# Mutating a nanobody against ketosteroid isomerase

The target is ketosteroid isomerase from Pseudomonadota.

Target sequence: MLSRKYVHSQNKEGWLGLFAENGIIEDPIGKSPLDPAGNGHRTPAEREAFWDNNIAKSATVINIHQSYAAGSECANHVTLTIEMDLDGKRFKQEVNGIFTYHVDDAGKLLSLRGYWELEAAAKTLQSCE

Starting nanobody, numbered sequentially along the chain: QVQLQESGGGLVQAGGSLRLSCAASGRTLRDYSIGWFRQAPGKEREFVATVIPYGTKGVYADFVKGRFTLSRDNAKNMVYLQMNSLKPEDTAVYYCGARNSFIPAKEPSDYDYWGQGTQVTVSS

A model of the two together, with the target as the first chain:
């Protein structure tokens, strides 16, 4: 999956290029620190900010447990392992949930939606030592 | 939008303690990654400690070496920095920052909201 490839390689331009002009990111869905208004990230600038704030400068490994495709849509059960280096100390946390993808006829993402809860992810924070 | 205000700074003897507070209005601090930073005269703002949204454990800069403890009180919408065993090198203006992400960060440019700062002066 190209989204996973670009995240693993920290390829911002490639990842942003996957989206249709009107593609939406809701990750997680609803009001959250990542989307305080709960309206999704709908513009190129908003999607770029999502990358810069949440994906950039972390080492995210996407482990896909199961994948289910239906037409132009796909739902994956995944664990995201997010490793961070803060002042020489390494930490990790996990996002475990369902991620859905919907593409247009050109194969561009109309939506990326994450079904997970921040509180559950926060409880997984631990040292990598 | 969240508005932040630091307090608790002051003058203290080396080896002493202070507790800094970061109060918020407008939004609940539980929903933000909160960072403490400090800036000594003529230096750039430097990372001290951070806690992620809903998190209870702080992540600390190496120079802290167990002397500072970050905590939060969600009922009062407050984050605290307990500073023990203070050294003259800890003299700085201390700032709290908030960022719209559950990914903690050490760079000041990654933070969206800032307080006005509180002065900590440690005499030898």
């Amino acid at each position: 999956m190209l989204s996973r490839k670009y995240v693993h390689s920290q390829n911002k331009e490639g990842w942003l290029g996957l989206f249709a002009e009107n593609g939406i990111i809701e990750d997680p869905i609803g009001k959250s620190p990542l989307d305080p208004a709960g309206n999704g990230h709908r513009t190129p600038a908003e999607r770029e900010a999502f990358w810069d704030n949440n994906i950039a400068k972390s080492a995210t490994v996407i482990n896909i447990h199961q994948s289910y495709a239906a037409g132009s849509e796909c739902a994956n059960h995944v664990t995201l392992t997010i490793e961070m280096d803060l002042d020489g100390k390494r930490f990790k946390q996990e996002v475990n949930g369902i991620f859905t993808y919907h593409v247009d006829d050109a194969g561009k993402l109309l939506s990326l939606r994450g079904y997970w809860e921040l509180e559950a992810a926060a409880k997984t924070l631990q040292s990598c030592e | 939008q969240v508005q932040l205000q630091e307090s608790g700074g002051g003058l203290v003897q080396a080896g002493g303690s202070l507790r800094l507070s970061c109060a918020a209005s407008g939004r609940t601090l539980r929903d933000y990654s909160i960072g403490w930073f400090r800036q000594a005269p003529g230096k750039e703002r430097e990372f001290v400690a951070t806690v992620i949204p809903y998190g209870t454990k702080g992540v600390y800069a190496d120079f802290v070496k167990g002397r500072f403890t970050l905590s939060r009180d969600n009922a009062k919408n407050m984050v605290y920095l307990q500073m023990n065993s203070l050294k003259p090198e800890d003299t700085a203006v201390y700032y709290c920052g908030a960022r719209n992400s559950f990914i903690p960060a050490k760079e000041p440019s990654d933070y969206d909201y800032w307080g006005q700062g509180t002065q900590v002066t440690v005499s030898s």

All structures and outcomes below are computed predictions that have not been checked by experiment.

## P53E

The first mutant, P53E in CDR2, is disfavored by the calculation, so the starting design remains the parent. The binder's Pro53 rests against target Pro33, whereas the glutamate cannot be placed reliably. Trading a rigid, nonpolar ring for a flexible, charged chain may cost both that contact and some loop shape, though this is only a guess.

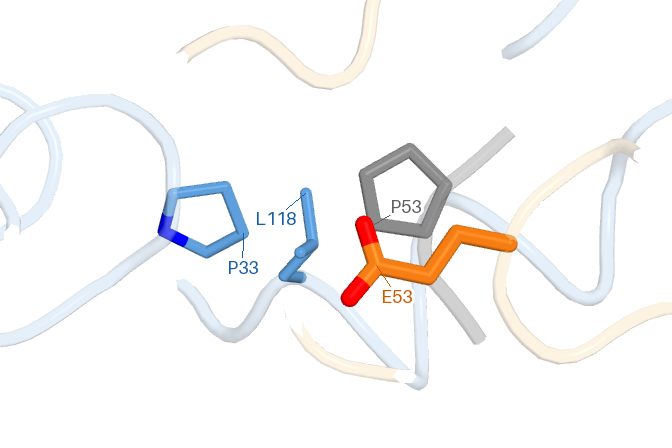
P53E near target Pro33 and Leu118, with the old side chain in gray, the new one in orange and target residues in blue. These views use one predicted model apiece and draw its polar contacts as dashes; only those that persist from model to model count as bonds in the text.

## F102N and P104L

The calculation favors the CDR3 pair F102N and P104L, and this mutant becomes the parent. Binder Phe102 lies against a largely hydrophobic patch of the target: Leu34, Ile82, Gln93, Val95, Trp116 and Leu118. The smaller Asn102 still touches Leu34 and Leu118, and it hydrogen-bonds to Gln93 through both backbone and side chain.

Leu104 keeps the proline's contacts with target Met84 and Leu86 and extends to Phe91, a natural setting for an aliphatic side chain. Nearby, binder Asn100 gains a hydrogen bond to the backbone of target Pro33. This mutant alone cannot tell us which mutation helps.

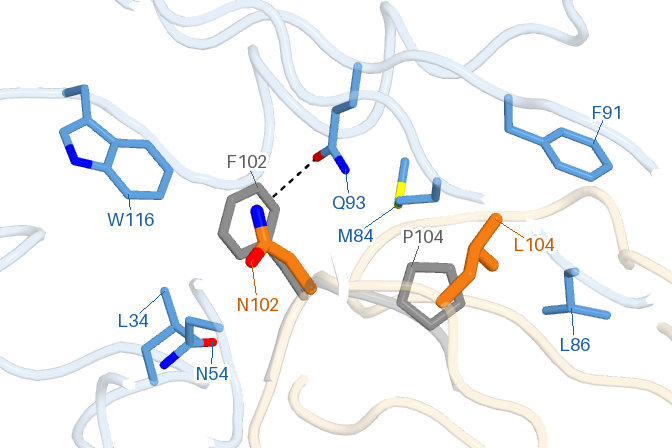
F102N and P104L among target Leu34, Met84, Leu86, Phe91, Gln93 and Trp116.

## L29V and K106S

Combining L29V in CDR1 with K106S in CDR3 is favored, and both are carried forward. Neither residue at position 29 makes lasting contact with the target. Ser106 stays against target Leu86 but exchanges the lysine's salt bridge to Asp87 for a hydrogen bond to that residue's backbone. The binder's framework Phe47 also settles against Asp87. A short side chain may let this target loop sit closer, although an internal effect of Val29 is also possible.

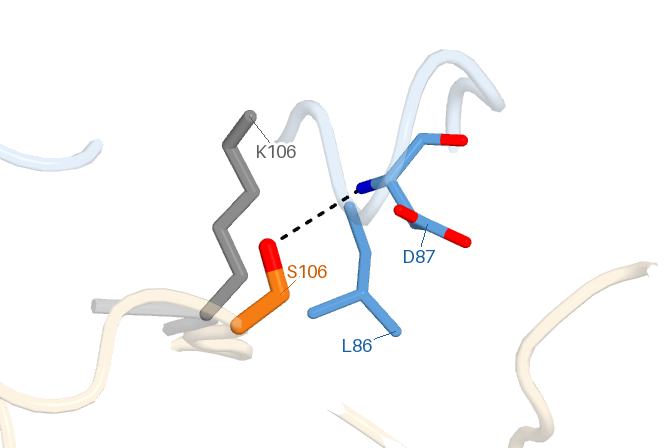
K106S beside target Leu86 and Asp87.

## N102F

The reversion N102F makes essentially no difference to the calculation, so the parent keeps Asn102. The ring gives up target Leu34 and the backbone hydrogen bond to Gln93, and instead lies against Ile82, Gln93, Val95, Trp116, Leu118 and Ala121. Broad nonpolar packing and a smaller, hydrogen-bonded arrangement appear to be worth about the same here. That hints that P104L supplies the earlier gain, though the background has since changed.

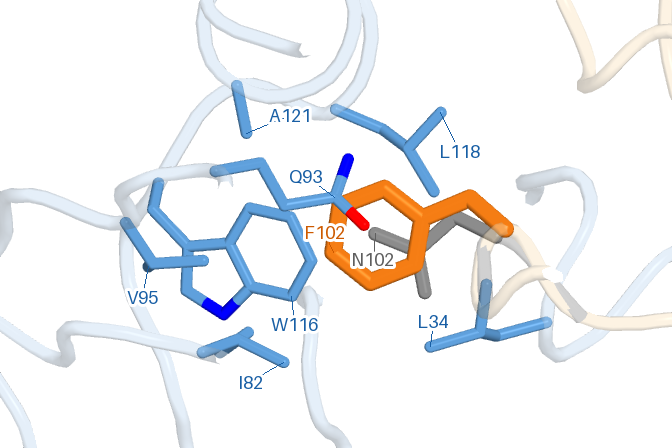
N102F with target Leu34, Ile82, Gln93, Val95, Trp116, Leu118 and Ala121.

## N100L and L104F

Together, N100L and L104F are strongly disfavored and are dropped. Binder Leu100 touches target Pro33 and Pro36, but lacks the asparagine's hydrogen bond to the Pro33 backbone. Phe104 meets the same target residues as the leucine (Met84, Leu86, Phe91 and Leu125), so its bulk finds no new partner. Binder Asp62 also ends up near the similarly charged target Asp87. The missing bond, crowding and repulsion could each contribute.

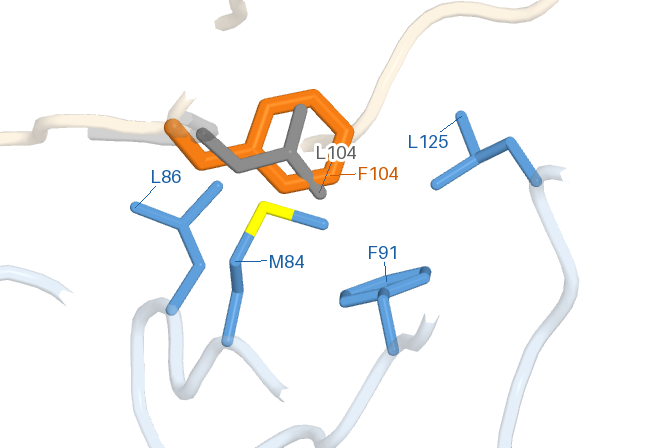
L104F against target Met84, Leu86, Phe91 and Leu125.

## R27H and A105I

The calculation disfavors R27H in CDR1 with A105I in CDR3, and the parent stands. His27 loses the arginine's glancing contact with target Pro36, while Ile105 only grazes target Leu86, as the alanine does. The clearer changes lie elsewhere: binder Ser101 loses its hydrogen bonds to target Asn53 and Asn54, and binder Asn100 leaves Pro36. A new bond from binder Arg99 to Asn53 apparently fails to compensate.

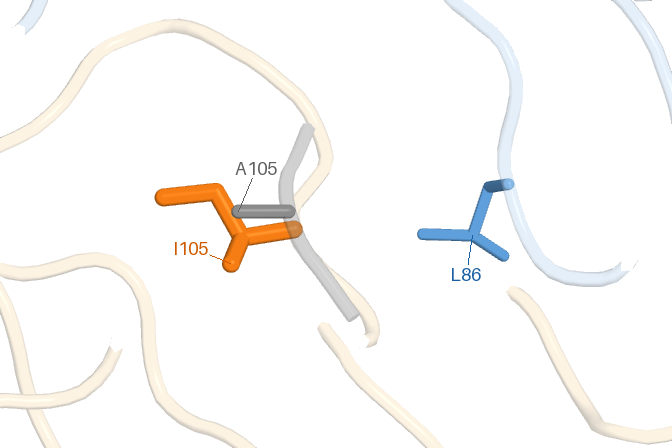
A105I next to target Leu86.

## N102R and I103L

A mutant carrying N102R and I103L is disfavored, so neither is kept. Arg102 retains target Leu34 and the backbone hydrogen bond to Gln93 but loses Leu118. Binder Ile103 spans target Asn54, Lys57, Ser58 and Met84, whereas leucine reaches only Asn54 and Met84. Isoleucine branches closer to the backbone, which may fit this surface better. The bond from binder Ser101 to target Asn54 also disappears, and the cost cannot be assigned to either mutation alone.

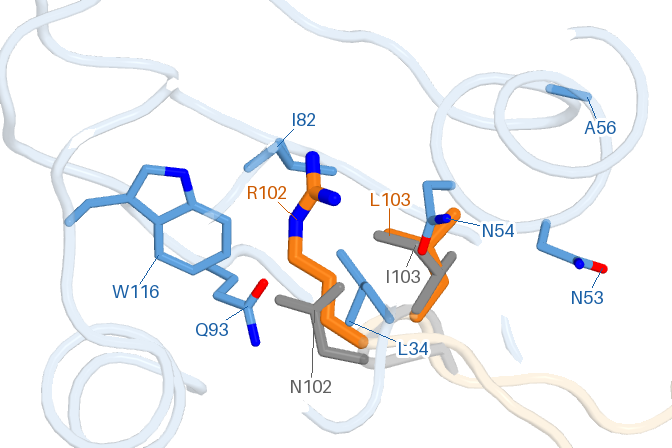
N102R and I103L near target Leu34, Asn53, Asn54, Ile82, Gln93 and Trp116.

## T56D

T56D in CDR2 is neutral in the calculation and is not adopted. Neither threonine nor aspartate engages the target consistently, so the added charge probably has little to act on.

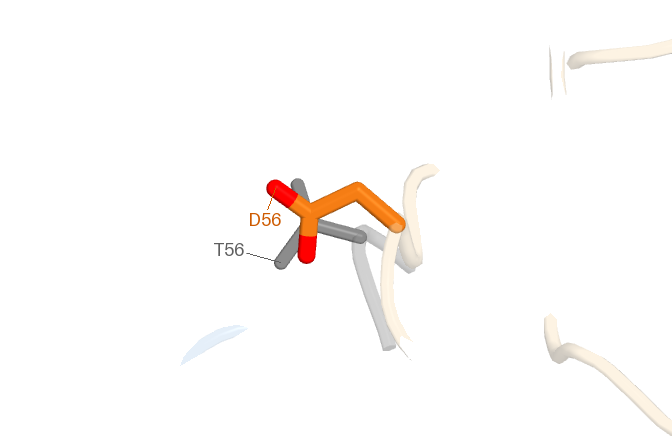
T56D, with no target residue close enough to draw.

## Y54L and I103F

Pairing Y54L in CDR2 with I103F in CDR3 is heavily disfavored, leaving the parent unchanged. Leu54 keeps the tyrosine's target neighbors, Pro33, Leu118 and Glu119, though with a smaller surface. Phe103 picks up target Asn53 but loses Met84, the isoleucine's hydrophobic partner.

The surrounding loop suffers too: binder Asn100, Ser101 and Asn102 lose their interactions with target Pro36, Asn54 and Leu34, respectively, and binder Arg99 approaches the positive target Lys57. The new ring may displace CDR3, but removing the tyrosine could matter as well.

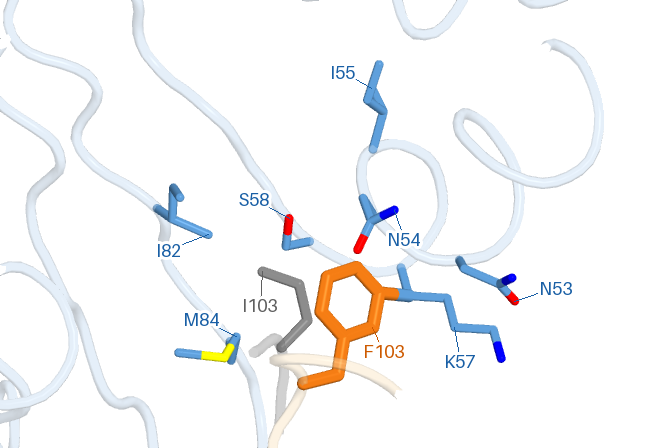
I103F with target Asn53, Asn54, Lys57, Ser58, Ile82 and Met84.

## S101T and S106K

The calculation strongly disfavors S101T combined with the reversion S106K, and both are discarded. Thr101 still hydrogen-bonds to target Asn54 but no longer to the Asn53 backbone, perhaps because its extra methyl group is awkward there. Lys106 touches target Leu86, yet loses the serine's bond to the Asp87 backbone without recovering its earlier salt bridge. Binder Phe47 leaves Asp87, and binder Arg99 again nears target Lys57. This fits a preference for small polar residues, without showing which position matters more.

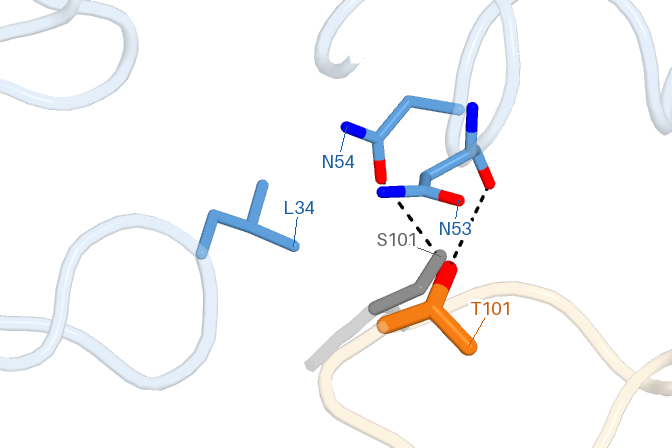
S101T beside target Leu34, Asn53 and Asn54.

## N102T and D110Y

N102T plus D110Y, both in CDR3, is disfavored and goes no further. Thr102 keeps only target Leu118, so it offers neither the hydrogen bond to Gln93 seen with asparagine nor the broad packing of phenylalanine. Tyr110 leans on target Lys57, but a neutral ring cannot replace the aspartate's salt bridge to it. Either loss could account for the result.

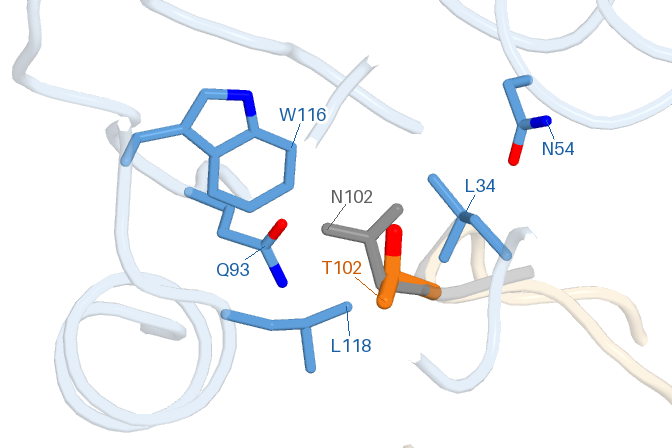
N102T among target Leu34, Asn54, Gln93, Trp116 and Leu118.

## A105V

On its own, A105V is favored by the calculation and joins the parent. Where alanine only brushes target Leu86, valine sits against target Lys57, whose long hydrocarbon stem is a reasonable partner for a nonpolar group. That contact is the likely source of the gain. Hydrophobicity alone may not be enough, since isoleucine at this position, tested alongside R27H, does not make the contact.

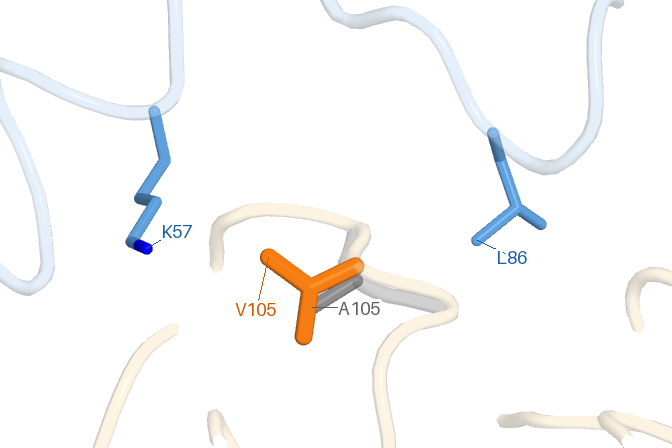
A105V with target Lys57 and Leu86.

## T56D and E107R

The calculation is indifferent to T56D with E107R, so the parent stays as it is. Asp56 again finds no stable partner. In CDR3, Glu107 has no persistent target contact, while Arg107 brings a positive charge near target Lys57. Binder Ser106 gains a hydrogen bond to target Asp87, but binder Phe47 loses Asp87, and binder Thr50 and Leu104 lose target Leu86. These contacts do not readily explain why the mutant holds level.

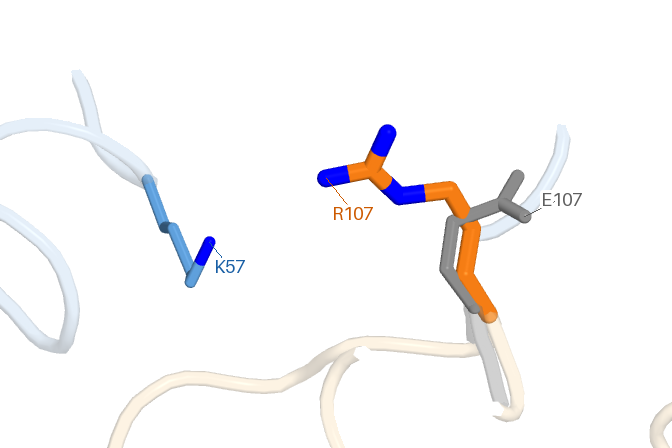
E107R near target Lys57.

## I103L and D110A

With I103L and D110A, the mutant is strongly disfavored and is set aside. Leu103 once more loses target Lys57 and Ser58, and Ala110 cannot form the salt bridge to Lys57. Binder Val105 comes away from that lysine too, and binder Ser106 from target Asp87. The combined loss of packing and charge pairing around Lys57 is a plausible cause, although the two mutations are not tested separately.

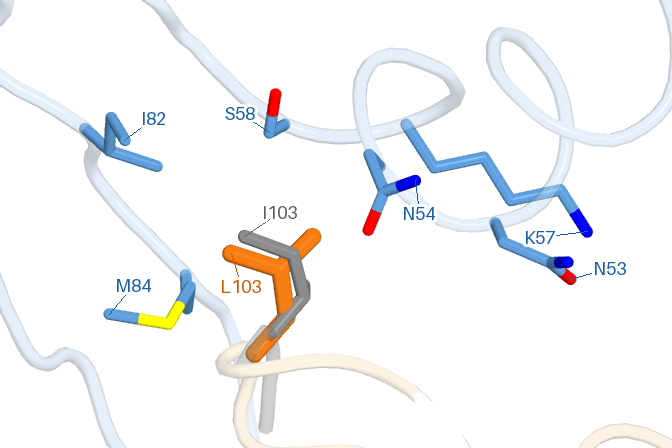
I103L with target Asn53, Asn54, Lys57, Ser58, Ile82 and Met84.

## I52W

The single CDR2 mutation I52W is disfavored by a wide margin and is not kept. Tryptophan retains the isoleucine's contacts with target Ala122 and Leu125 and adds Gln93, while the binder's own Lys57 reaches Leu125. However, binder Phe47 and Thr50 both lose target Leu86, and binder Asn100 loses its bond to the target Pro33 backbone. The large indole probably makes room for itself at the expense of the wider interface.

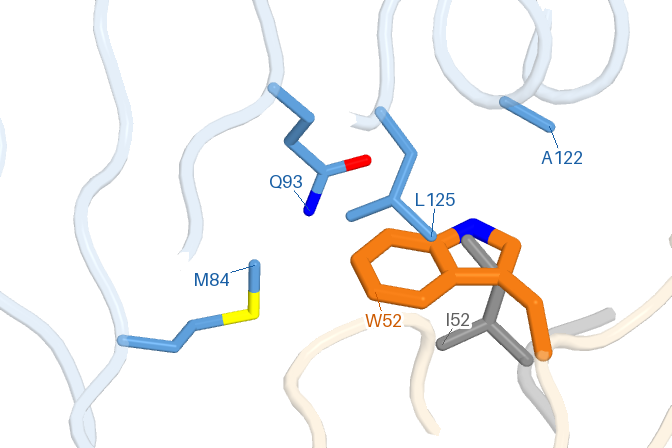
I52W among target Met84, Gln93, Ala122 and Leu125.

## The final design and what the target wants

The best design is the parent established by A105V, carrying L29V, F102N, P104L, A105V and K106S. The calculation strongly favors it over the start, with moderate confidence in the predicted interface.

Final sequence: QVQLQESGGGLVQAGGSLRLSCAASGRTVRDYSIGWFRQAPGKEREFVATVIPYGTKGVYADFVKGRFTLSRDNAKNMVYLQMNSLKPEDTAVYYCGARNSNILVSEPSDYDYWGQGTQVTVSS

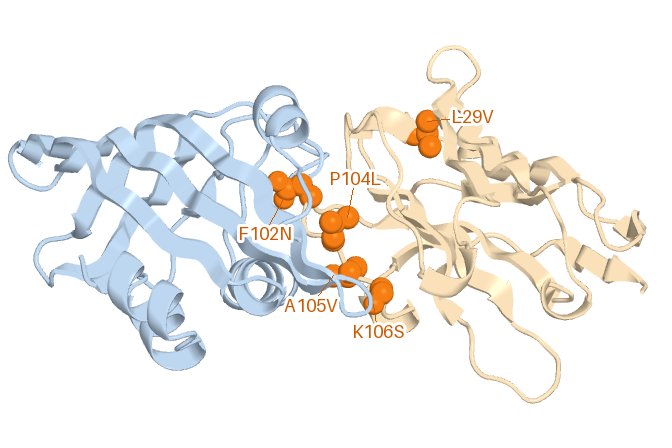
The final complex, with the target in pale blue, the binder in pale orange and side chains that differ from the start as orange spheres.

The predictions favor an interface carried mainly by CDR3, with modestly sized aliphatic side chains. Binder Leu104 covers target Met84, Leu86, Phe91 and Leu125, with binder Phe47, Thr50 and Val59 also gathered around Leu86. Binder Ile103 and Val105 lie against target Lys57, and the acidic Asp110 pairs with its charge. In CDR2, Ile52 meets target Ala122 and Leu125, while the rings of Pro53 and Tyr54 rest on target Pro33.

Small polar residues are preferred around this packing: binder Asn100 bonds to the target Pro33 backbone, Ser101 bonds to target Asn54, and Ser106 fits beside target Asp87. Binder position 102 accepts asparagine or phenylalanine about equally, and positions 56 and 107 tolerate the charge changes tried.

The predictions argue against tryptophan at binder position 52 and glutamate at 53. Less certainly, because the evidence comes from double mutants, they also discourage aromatic rings at 103 or 104, leucine at 103, disturbing the hydrogen bonds at 100 and 101, and removing the acid at 110.